# Antibody Fv design against a Beijerinckia XRE family regulator

The target is an XRE family transcriptional regulator from Beijerinckia, or possibly one domain of it.

Target sequence: MIINFPEIDPADRAVGLRVRKWREKRGMSLAELAAALHLTRSEMIRAEDGRAHLSATQLYAATLHLHIPMRLLFEDYEMR

Starting Fv, numbered sequentially along each chain: VH: EVQLVESGGGLVQPGGSLRLSCAASGFTFSDYAMSWVRQAPGKGLEWVSVIWSEGSTSYADSVKGRFTISRHNSKNTLYLQMNSLRAEDTAVYYCARRKYPKIVWGQGTTVTVSS VL: DIVMTQSPSFLSASVGDRVTITCRASQGIDDFLAWYQQKPGKAPKLLIYAASNLASGVPSRFSGSGSGTEFTLTISSLQPEDFATYYCQQDLDITPWTFGQGTKLEIK

Predicted structure:
């Protein structure tokens, strides 16, 4: 039996965590953002956890609903 | 309609403790970060603490080690345990939630720390 | 932490006056700046978000400008209901939410 360790793309993890933090800072529910991106709640959870890739189109839609520029999903504007 | 109702305020001596509660309704409580903000008499607004949906917390330096924020998601209730109270903790305490661009505030509960 | 400093702390004005309140941030916050109005015994009410956007239901006599470290709230023609305390708030850091110390606007 081959033991596989699932790999999480570090970029997907970083972006997913930033999407979640900004969503919470904006006071948007997970369900509301999922609906805006045409994702199920489960798919949105996986994306925010970095276990699924968000497309460029999905990221752009997220920034519009979160009222942030795209750079904040990729830059280290640190939340303390 | 989103509603936040604080309770548990009162008069307490320095060094005492109080536990504040905030009953939330009109939204899926477990999905949101929740905050406490206070306002001393005649003074400005001061953020006190936040608890995130995943359970992590942050505190203002003025309350670290004395106050503990917590939540009970199935009861839709936010808590603030305040220990080692000081006169400067006297304020109206607001439960708050972000709904960008706005902050949704409760009515506040008054804490008075006095001999 | 980002410190927000308002000026003036107190302002006395008459109905019909144009008033200007300034807010300075200790470091750059782009346009992540909000203005709030608070009347005695009430929770703060949002006026302006993202430095210059008028919140829903807020009269057009209110306006905001600025970016980076210096921001301005202007009331073009003061009305009786505008006598209140005004706060700026930075919205770049998730914690702490940092408010200015307030500007109390009183009737002359």
């Amino acid at each position: 039996m081959i033991i596989n360790f699932p790999e999480i793309d570090p970029a997907d993890r970083a972006v997913g965590l930033r999407v979640r933090k900004w969503r919470e800072k904006r006071g948007m529910s997970l369900a509301e953002l999922a609906a805006a991106l045409h994702l199920t709640r489960s798919e949105m959870i996986r994306a925010e956890d970095g276990r699924a890739h968000l497309s460029a189109t999905q990221l752009y839609a997220a920034t519009l609903h979160l009222h942030i520029p795209m750079r904040l999903l990729f830059e280290d504007y640190e939340m303390r | 309609e989103v509603q936040l109702v604080e309770s548990g305020g009162g008069l307490v001596q320095p060094g005492g403790s109080l536990r504040l509660s905030c009953a939330a309704s009109g939204f899926t409580f477990s999905d949101y970060a929740m905050s406490w903000v206070r306002q001393a008499p005649g003074k400005g607004l001061e953020w006190v603490s936040v608890i995130w949906s995943e359970g992590s917390t942050s505190y203002a330096d003025s309350v670290k080690g004395r106050f503990t924020i917590s939540r009970h998601n199935s009861k839709n209730t936010l808590y603030l345990q305040m220990n080692s109270l000081r006169a400067e903790d006297t304020a109206v305490y607001y439960c708050a939630r972000r709904k960008y661009p706005k902050i949704v505030w409760g009515q506040g509960t008054t804490v008075t720390v006095s001999s | 932490d980002i410190v927000m400093t308002q000026s003036p702390s107190f302002l006395s004005a008459s109905v019909g006056d144009r008033v200007t309140i300034t807010c300075r941030a200790s470091q750059g916050i782009d346009d992540f700046l909000a203005w709030y109005q608070q009347k005695p015994g009430k929770a703060p009410k949002l006026l302006i978000y993202a430095a210059s956007n008028l919140a829903s239901g807020v009269p057009s006599r209110f306006s905001g400008s600025g970016s980076g470290t210096e921001f301005t709230l202007t009331i073009s023609s003061l009305q009786p209901e505008d006598f209140a305390t005004y706060y700026c708030q930075q919205d770049l850091d998730i914690t702490p939410w940092t408010f200015g110390q307030g500007t109390k606007l009183e009737i002359k």

All structures and all changes in binding described here are computed, not measured.

## 1. Heavy-chain Arg98Trp + light-chain Asp91Pro

Heavy-chain Arg98 in CDR-H3 lies against target Lys25 and Arg26, close to the latter's like charge. Light-chain Asp91 in CDR-L3 forms salt bridges with both. Arg98Trp + Asp91Pro is predicted to improve binding and becomes the running best.

Trp98 covers the same two residues, while Pro91 trades the salt bridges for a backbone hydrogen bond to Arg26. Removing the repulsion may outweigh the lost charge pairs, though neither replacement is tested alone.

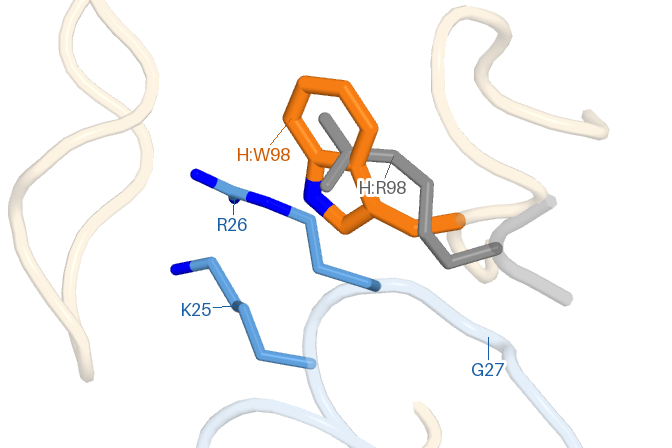
Heavy-chain Arg98Trp beside target Lys25, Arg26 and Gly27, with the old side chain gray, the new one orange and target residues blue. The close-ups each come from a single predicted structure, whose polar contacts are dashed; the text follows the consensus of the predictions, so the two can differ.

## 2. Heavy-chain Tyr100Arg + light-chain Asp93Ile

Heavy-chain Tyr100 rests on target Arg26 and His67 and shares a main-chain hydrogen bond with Arg26. The backbone of light-chain Asp93 hydrogen-bonds to target Lys25. This variant shows greatly reduced predicted binding.

No reliable pose emerges. Adding a positive charge and removing a negative one probably suits this basic patch poorly.

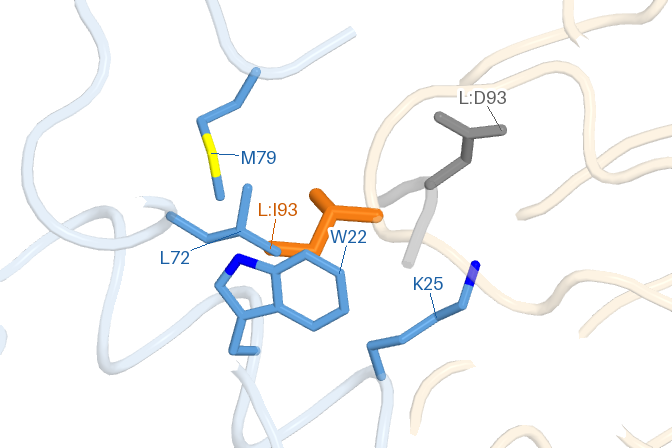
Light-chain Asp93Ile, overlaid on the earlier pose, with target Trp22, Lys25, Leu72 and Met79.

## 3. Heavy-chain Ser53Leu

Ser53 in CDR-H2 hydrogen-bonds to target Glu24 through both backbone and side chain. Modelled binding after Ser53Leu deteriorates sharply.

The complex can no longer be placed with confidence. Leucine lacks the hydroxyl and likely crowds the glutamate with nonpolar bulk.

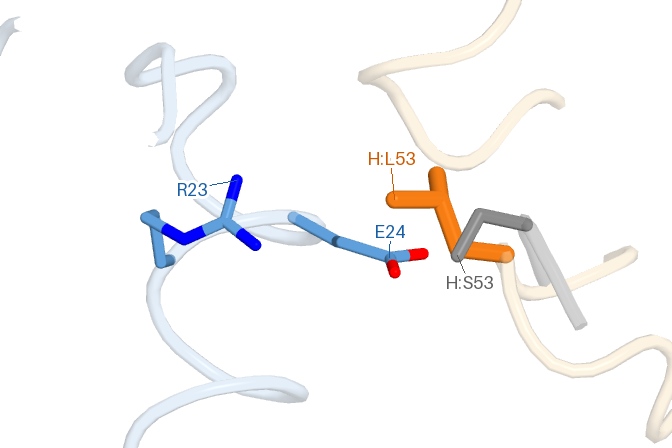
Heavy-chain Ser53Leu, overlaid on the earlier pose, with target Arg23 and Glu24.

## 4. Heavy-chain Tyr100Leu + light-chain Pro96Arg

Heavy-chain Tyr100 lies across target Arg26 and His67, and light-chain Pro96 only grazes target Lys25. Tyr100Leu + Pro96Arg is predicted to weaken binding greatly.

The pose shifts. Leu100 bonds to the backbone of target Gly27 instead, Arg96 finds no steady partner, and heavy-chain Tyr32 leaves target Gly27 and Met28. Losing the aromatic ring or adding a charge near Lys25 could each be responsible.

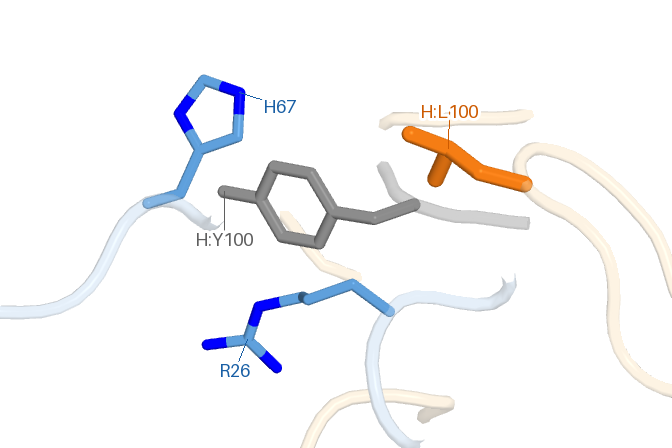
Heavy-chain Tyr100Leu with target Arg26 and His67.

## 5. Heavy-chain Tyr32Phe + light-chain Ile94Arg

Heavy-chain Tyr32 in CDR-H1 covers the target's Gly27–Ser29 loop. Light-chain Ile94 sits against target Lys21, Trp22, Lys25 and Met79, with a backbone hydrogen bond to Lys25. The variant shows far weaker computed binding.

Its pose is uncertain. An arginine between two lysines is the likelier cause, but the missing tyrosine hydroxyl may also matter.

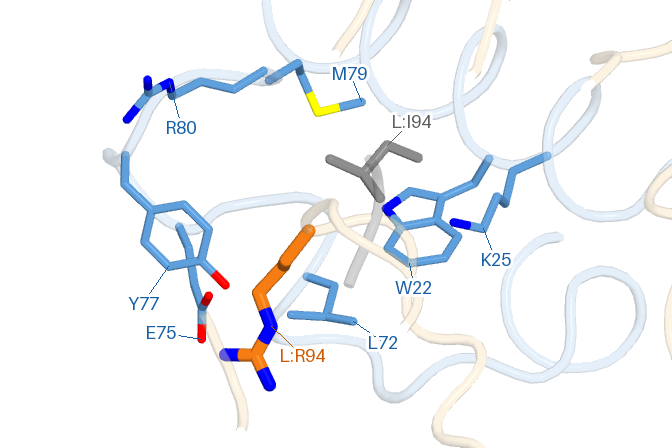
Light-chain Ile94Arg, overlaid on the earlier pose, with target residues including Trp22, Lys25 and Met79.

## 6. Heavy-chain Ser53Glu

Ser53, the hydrogen-bond partner of target Glu24, is replaced here by an acid. Predicted binding after Ser53Glu falls steeply.

No dependable pose is found. Glutamate would probably repel Glu24, and together with the leucine result this suggests that the site needs a small hydrogen-bond donor.

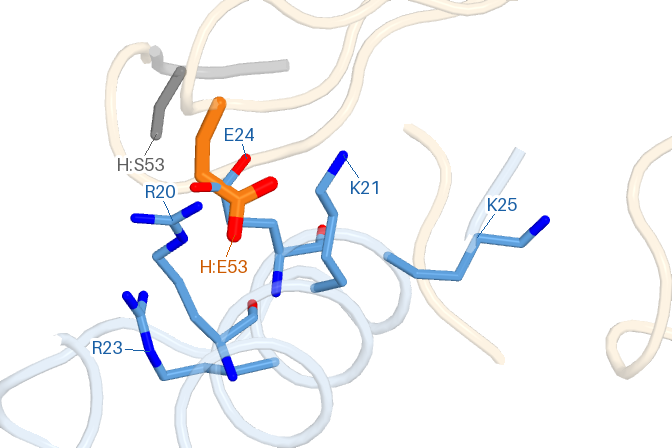
Heavy-chain Ser53Glu, overlaid on the earlier pose, with target Arg20, Lys21, Arg23, Glu24 and Lys25.

## 7. Light-chain Ile94Trp

Ile94 nestles among target Lys21, Trp22, Lys25 and Met79. Ile94Trp is expected to weaken binding substantially.

Trp94 touches target Arg18, Lys21 and Trp22, but loses Met79 and the backbone bond to Lys25. Heavy-chain Trp52 also comes off Lys25. The indole seems too large to sit where isoleucine does.

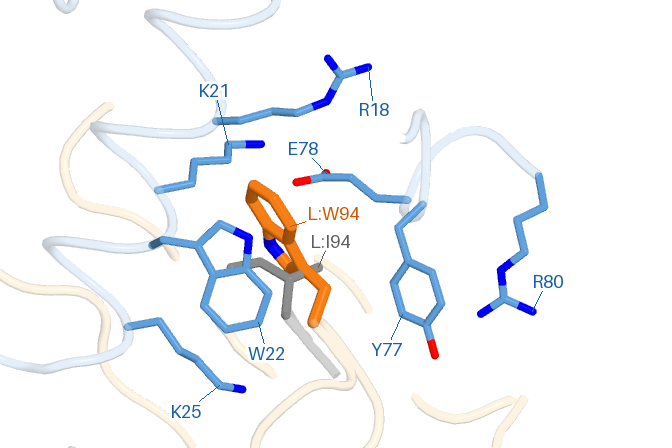
Light-chain Ile94Trp with target residues including Arg18, Lys21, Trp22 and Lys25.

## 8. Light-chain Pro91Gln + Trp97Tyr

The backbone of Pro91 hydrogen-bonds to target Arg26, while Trp97 just brushes target Lys25. The Pro91Gln + Trp97Tyr variant shows much lower predicted binding.

The model settles on no clear pose. The replacements may alter the shape of CDR-L3, but the contacts do not reveal which is responsible.

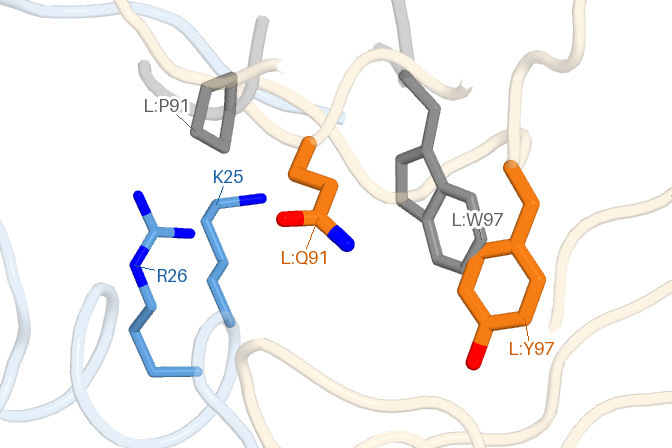
Light-chain Pro91Gln and Trp97Tyr with target Lys25 and Arg26.

## 9. Heavy-chain Ser58Tyr + light-chain Leu92Gln

Heavy-chain Ser58 scarcely reaches target Arg80, and light-chain Leu92 rests on target Pro69 and Leu72. Computed binding after Ser58Tyr + Leu92Gln deteriorates.

Tyr58 leans on Arg80, and Gln92 keeps both of the leucine's neighbors. Heavy-chain Trp52 gains a hydrogen bond to the backbone of target Lys21 but leaves Lys25. A polar amide on the nonpolar Pro69–Leu72 surface may account for the decline.

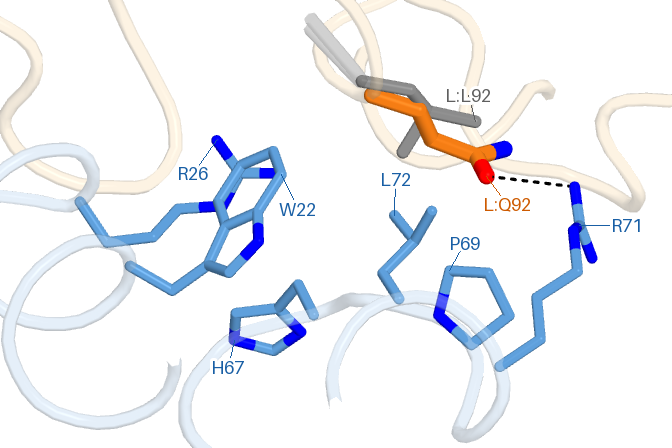
Light-chain Leu92Gln with target residues including His67, Pro69, Arg71 and Leu72.

## 10. Heavy-chain Ser58His + Lys99Val

Ser58 lightly touches target Arg80, as Lys99 does target Arg26 and Gly27. Ser58His + Lys99Val is predicted to weaken binding severely.

His58 has no lasting contact, and Val99 only skims Arg26. These small differences do not explain so large a loss.

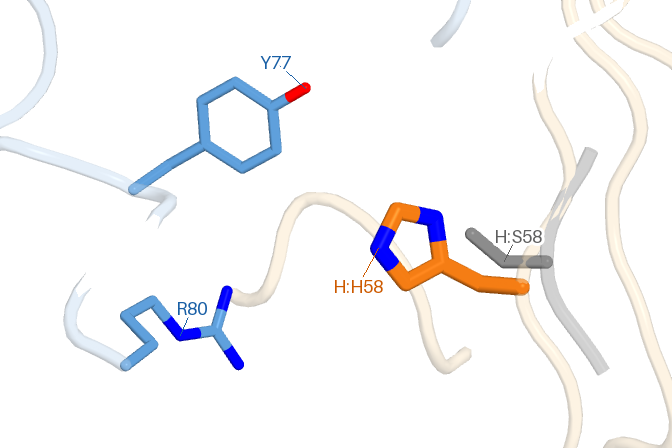
Heavy-chain Ser58His with target Tyr77 and Arg80.

## 11. Heavy-chain Trp98Gln + light-chain Ile94Leu

Heavy-chain Trp98 covers target Lys25 and Arg26, and light-chain Ile94 contacts target Lys21, Trp22, Lys25 and Met79. This variant shows improved predicted binding and becomes the running best.

Gln98 both lies against Arg26 and hydrogen-bonds to it. Leu94 keeps Lys21, Trp22 and the backbone bond to Lys25, and reaches target Tyr77 instead of Met79. Heavy-chain Lys99 now bonds to the backbone of target Gly27, while light-chain Thr95 and Trp97 engage Lys25. A neutral amide beside Arg26 and a reshaped aliphatic side chain plausibly allow a closer fit, though their contributions cannot be separated.

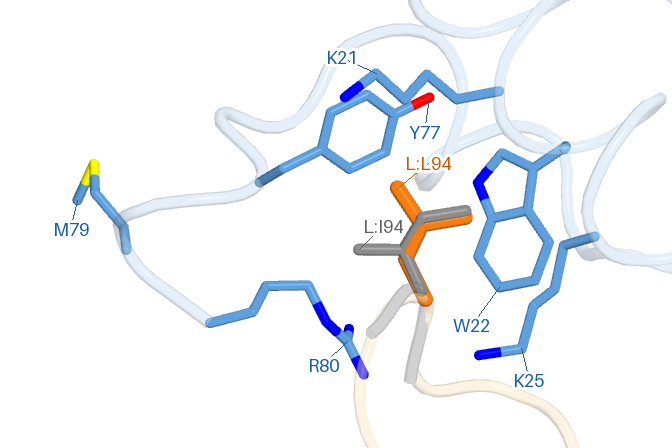
Light-chain Ile94Leu with target residues including Lys21, Trp22, Lys25, Tyr77 and Met79.

## 12. Heavy-chain Ala33Asp + Glu54Arg

Ala33 sits against target Glu24, and Glu54 forms a salt bridge with target Lys21. Modelled binding after Ala33Asp + Glu54Arg drops sharply.

No trustworthy pose results. Both replacements would put like charges together, Asp33 by Glu24 and Arg54 by Lys21, so repulsion is the probable cause.

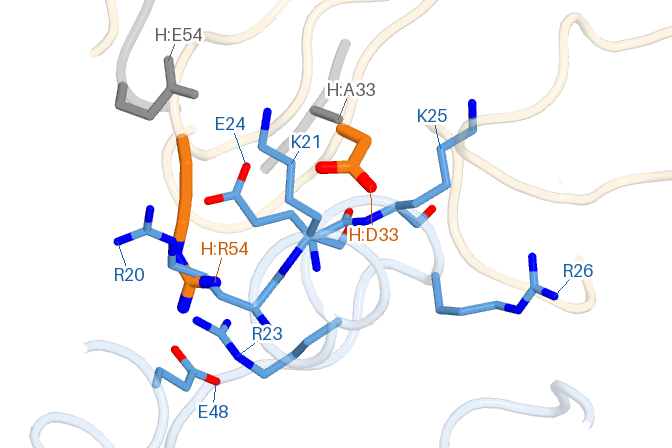
Heavy-chain Ala33Asp and Glu54Arg, overlaid on the earlier pose, with target residues including Lys21, Glu24 and Lys25.

## 13. Light-chain Gly28Ser

Gly28 in CDR-L1 makes only marginal contact with target Arg71. Gly28Ser is predicted to improve binding and joins the running best.

Ser28 is just as peripheral, so its own contacts do not explain the gain. Nearby, light-chain Asp30 regains the salt bridge to Arg71 seen in the starting design, and heavy-chain Ala33 now touches target Lys25. Serine is less flexible than glycine and may steady the loop.

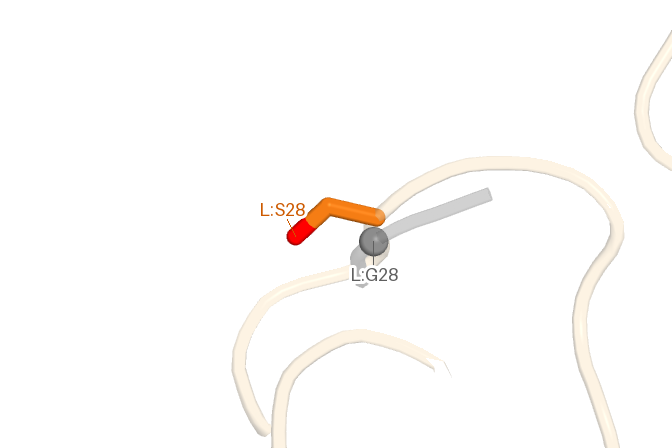
Light-chain Gly28Ser, with no target residue near enough to draw.

## 14. Heavy-chain Lys99Ala + Tyr100Pro

Lys99 hydrogen-bonds to the backbone of target Gly27. Tyr100 pairs its main chain with that of target Arg26 and rests on Arg26 and His67. The variant shows greatly reduced computed binding.

The pose becomes unreliable. Alanine cannot make the lysine's bond, and proline lacks both an aromatic ring and a backbone NH, so CDR-H3 probably loses much of its hold.

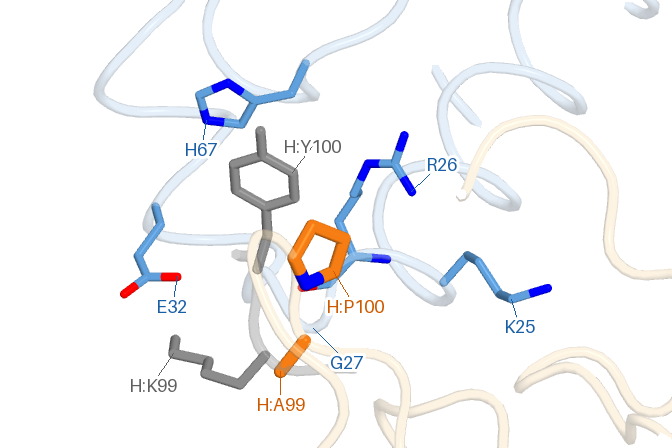
Heavy-chain Lys99Ala and Tyr100Pro, overlaid on the earlier pose, with target residues including Arg26, Gly27 and His67.

## 15. Heavy-chain Asp31Gly + light-chain Leu94Ser

Heavy-chain Asp31 grazes target Glu24. Light-chain Leu94 lies on target Lys21 and Trp22, with its backbone bonded to Lys25. Predicted binding after Asp31Gly + Leu94Ser deteriorates greatly.

No convincing pose is obtained. Serine is likely too small and polar to cover Trp22, although glycine could also loosen CDR-H1.

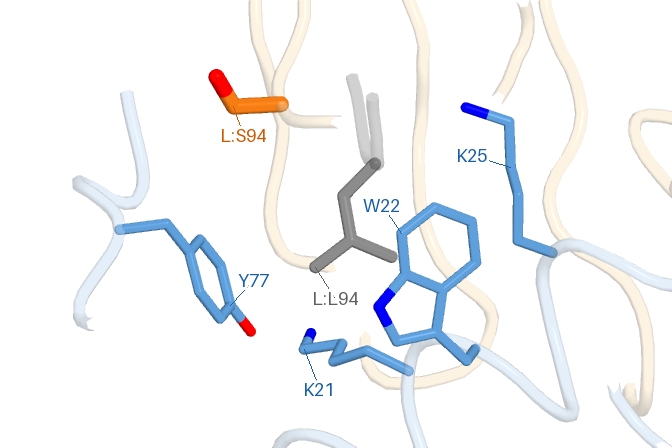
Light-chain Leu94Ser, overlaid on the earlier pose, with target Lys21, Trp22, Lys25 and Tyr77.

## 16. Heavy-chain Tyr32Glu + Ser56Ala

Tyr32 spans target Gly27, Met28 and Ser29, and Ser56 hydrogen-bonds to target Lys21. Tyr32Glu + Ser56Ala is expected to weaken binding greatly.

The binder moves, leaving Glu32 without a stable contact and Ala56 against target Phe5. Heavy-chain Ala33 leaves target Lys25, and heavy-chain Arg97 loses its bond to Gly27. The ring and the hydroxyl may both help hold the original pose.

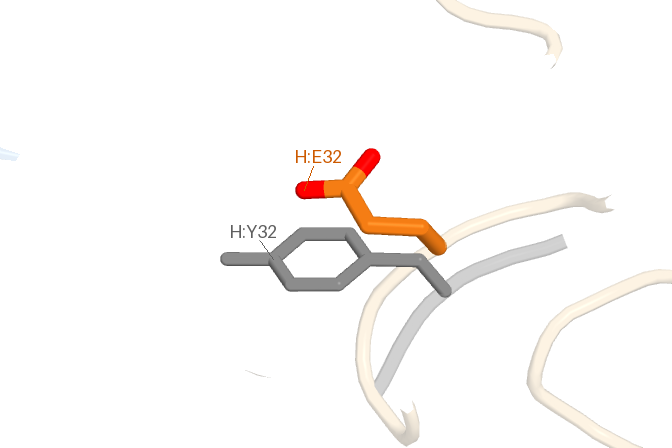
Heavy-chain Tyr32Glu, with the earlier binder overlaid on the new pose and no target residue near enough to draw.

## What the predictions favor

The best design overall is variant 13, which carries heavy-chain Arg98Gln and light-chain Gly28Ser + Asp91Pro + Ile94Leu. Its predicted binding is far better than that of the starting design, and its interface is modelled with confidence.

Final sequence: VH: EVQLVESGGGLVQPGGSLRLSCAASGFTFSDYAMSWVRQAPGKGLEWVSVIWSEGSTSYADSVKGRFTISRHNSKNTLYLQMNSLRAEDTAVYYCARQKYPKIVWGQGTTVTVSS VL: DIVMTQSPSFLSASVGDRVTITCRASQSIDDFLAWYQQKPGKAPKLLIYAASNLASGVPSRFSGSGSGTEFTLTISSLQPEDFATYYCQQPLDLTPWTFGQGTKLEIK

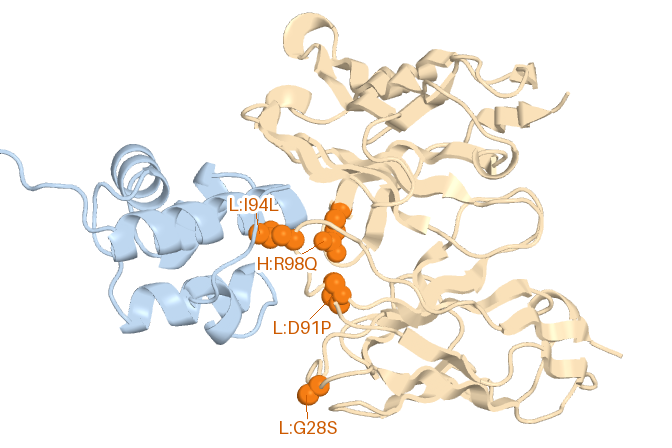
The whole final complex, with the target pale blue, the binder pale orange and side chains that differ from the start as orange spheres.

The interface centers on the target's helical Lys21–Arg26 stretch and the following Gly27–Ser29 loop. Around target Lys25 and Arg26, the predictions favor neutral residues and hydrogen bonds: glutamine at heavy-chain 98, proline at light-chain 91, and backbone bonds from light-chain 91, 94 and 95. Heavy-chain Arg97 and Lys99 bond to the backbone of target Gly27.

The clearest preferences come from single replacements. Heavy-chain 53 favors a small hydroxyl facing target Glu24 over leucine or glutamate. Light-chain 94 favors a medium aliphatic side chain against target Lys21 and Trp22 over tryptophan, and paired replacements also argue against arginine and serine there. Light-chain 28 favors serine over glycine, probably indirectly.

Less certainly, because they change only in pairs, the predictions favor tyrosines at heavy-chain 32 and 100 and leucine at light-chain 92 against target Pro69 and Leu72. Acids at heavy-chain 54 and light-chain 30 pair with target Lys21 and Arg71 in the final model. The changes to avoid are added positive charge near target Lys21, Lys25 or Arg26, added acids facing Glu24, and extra bulk at heavy-chain 53 or light-chain 94.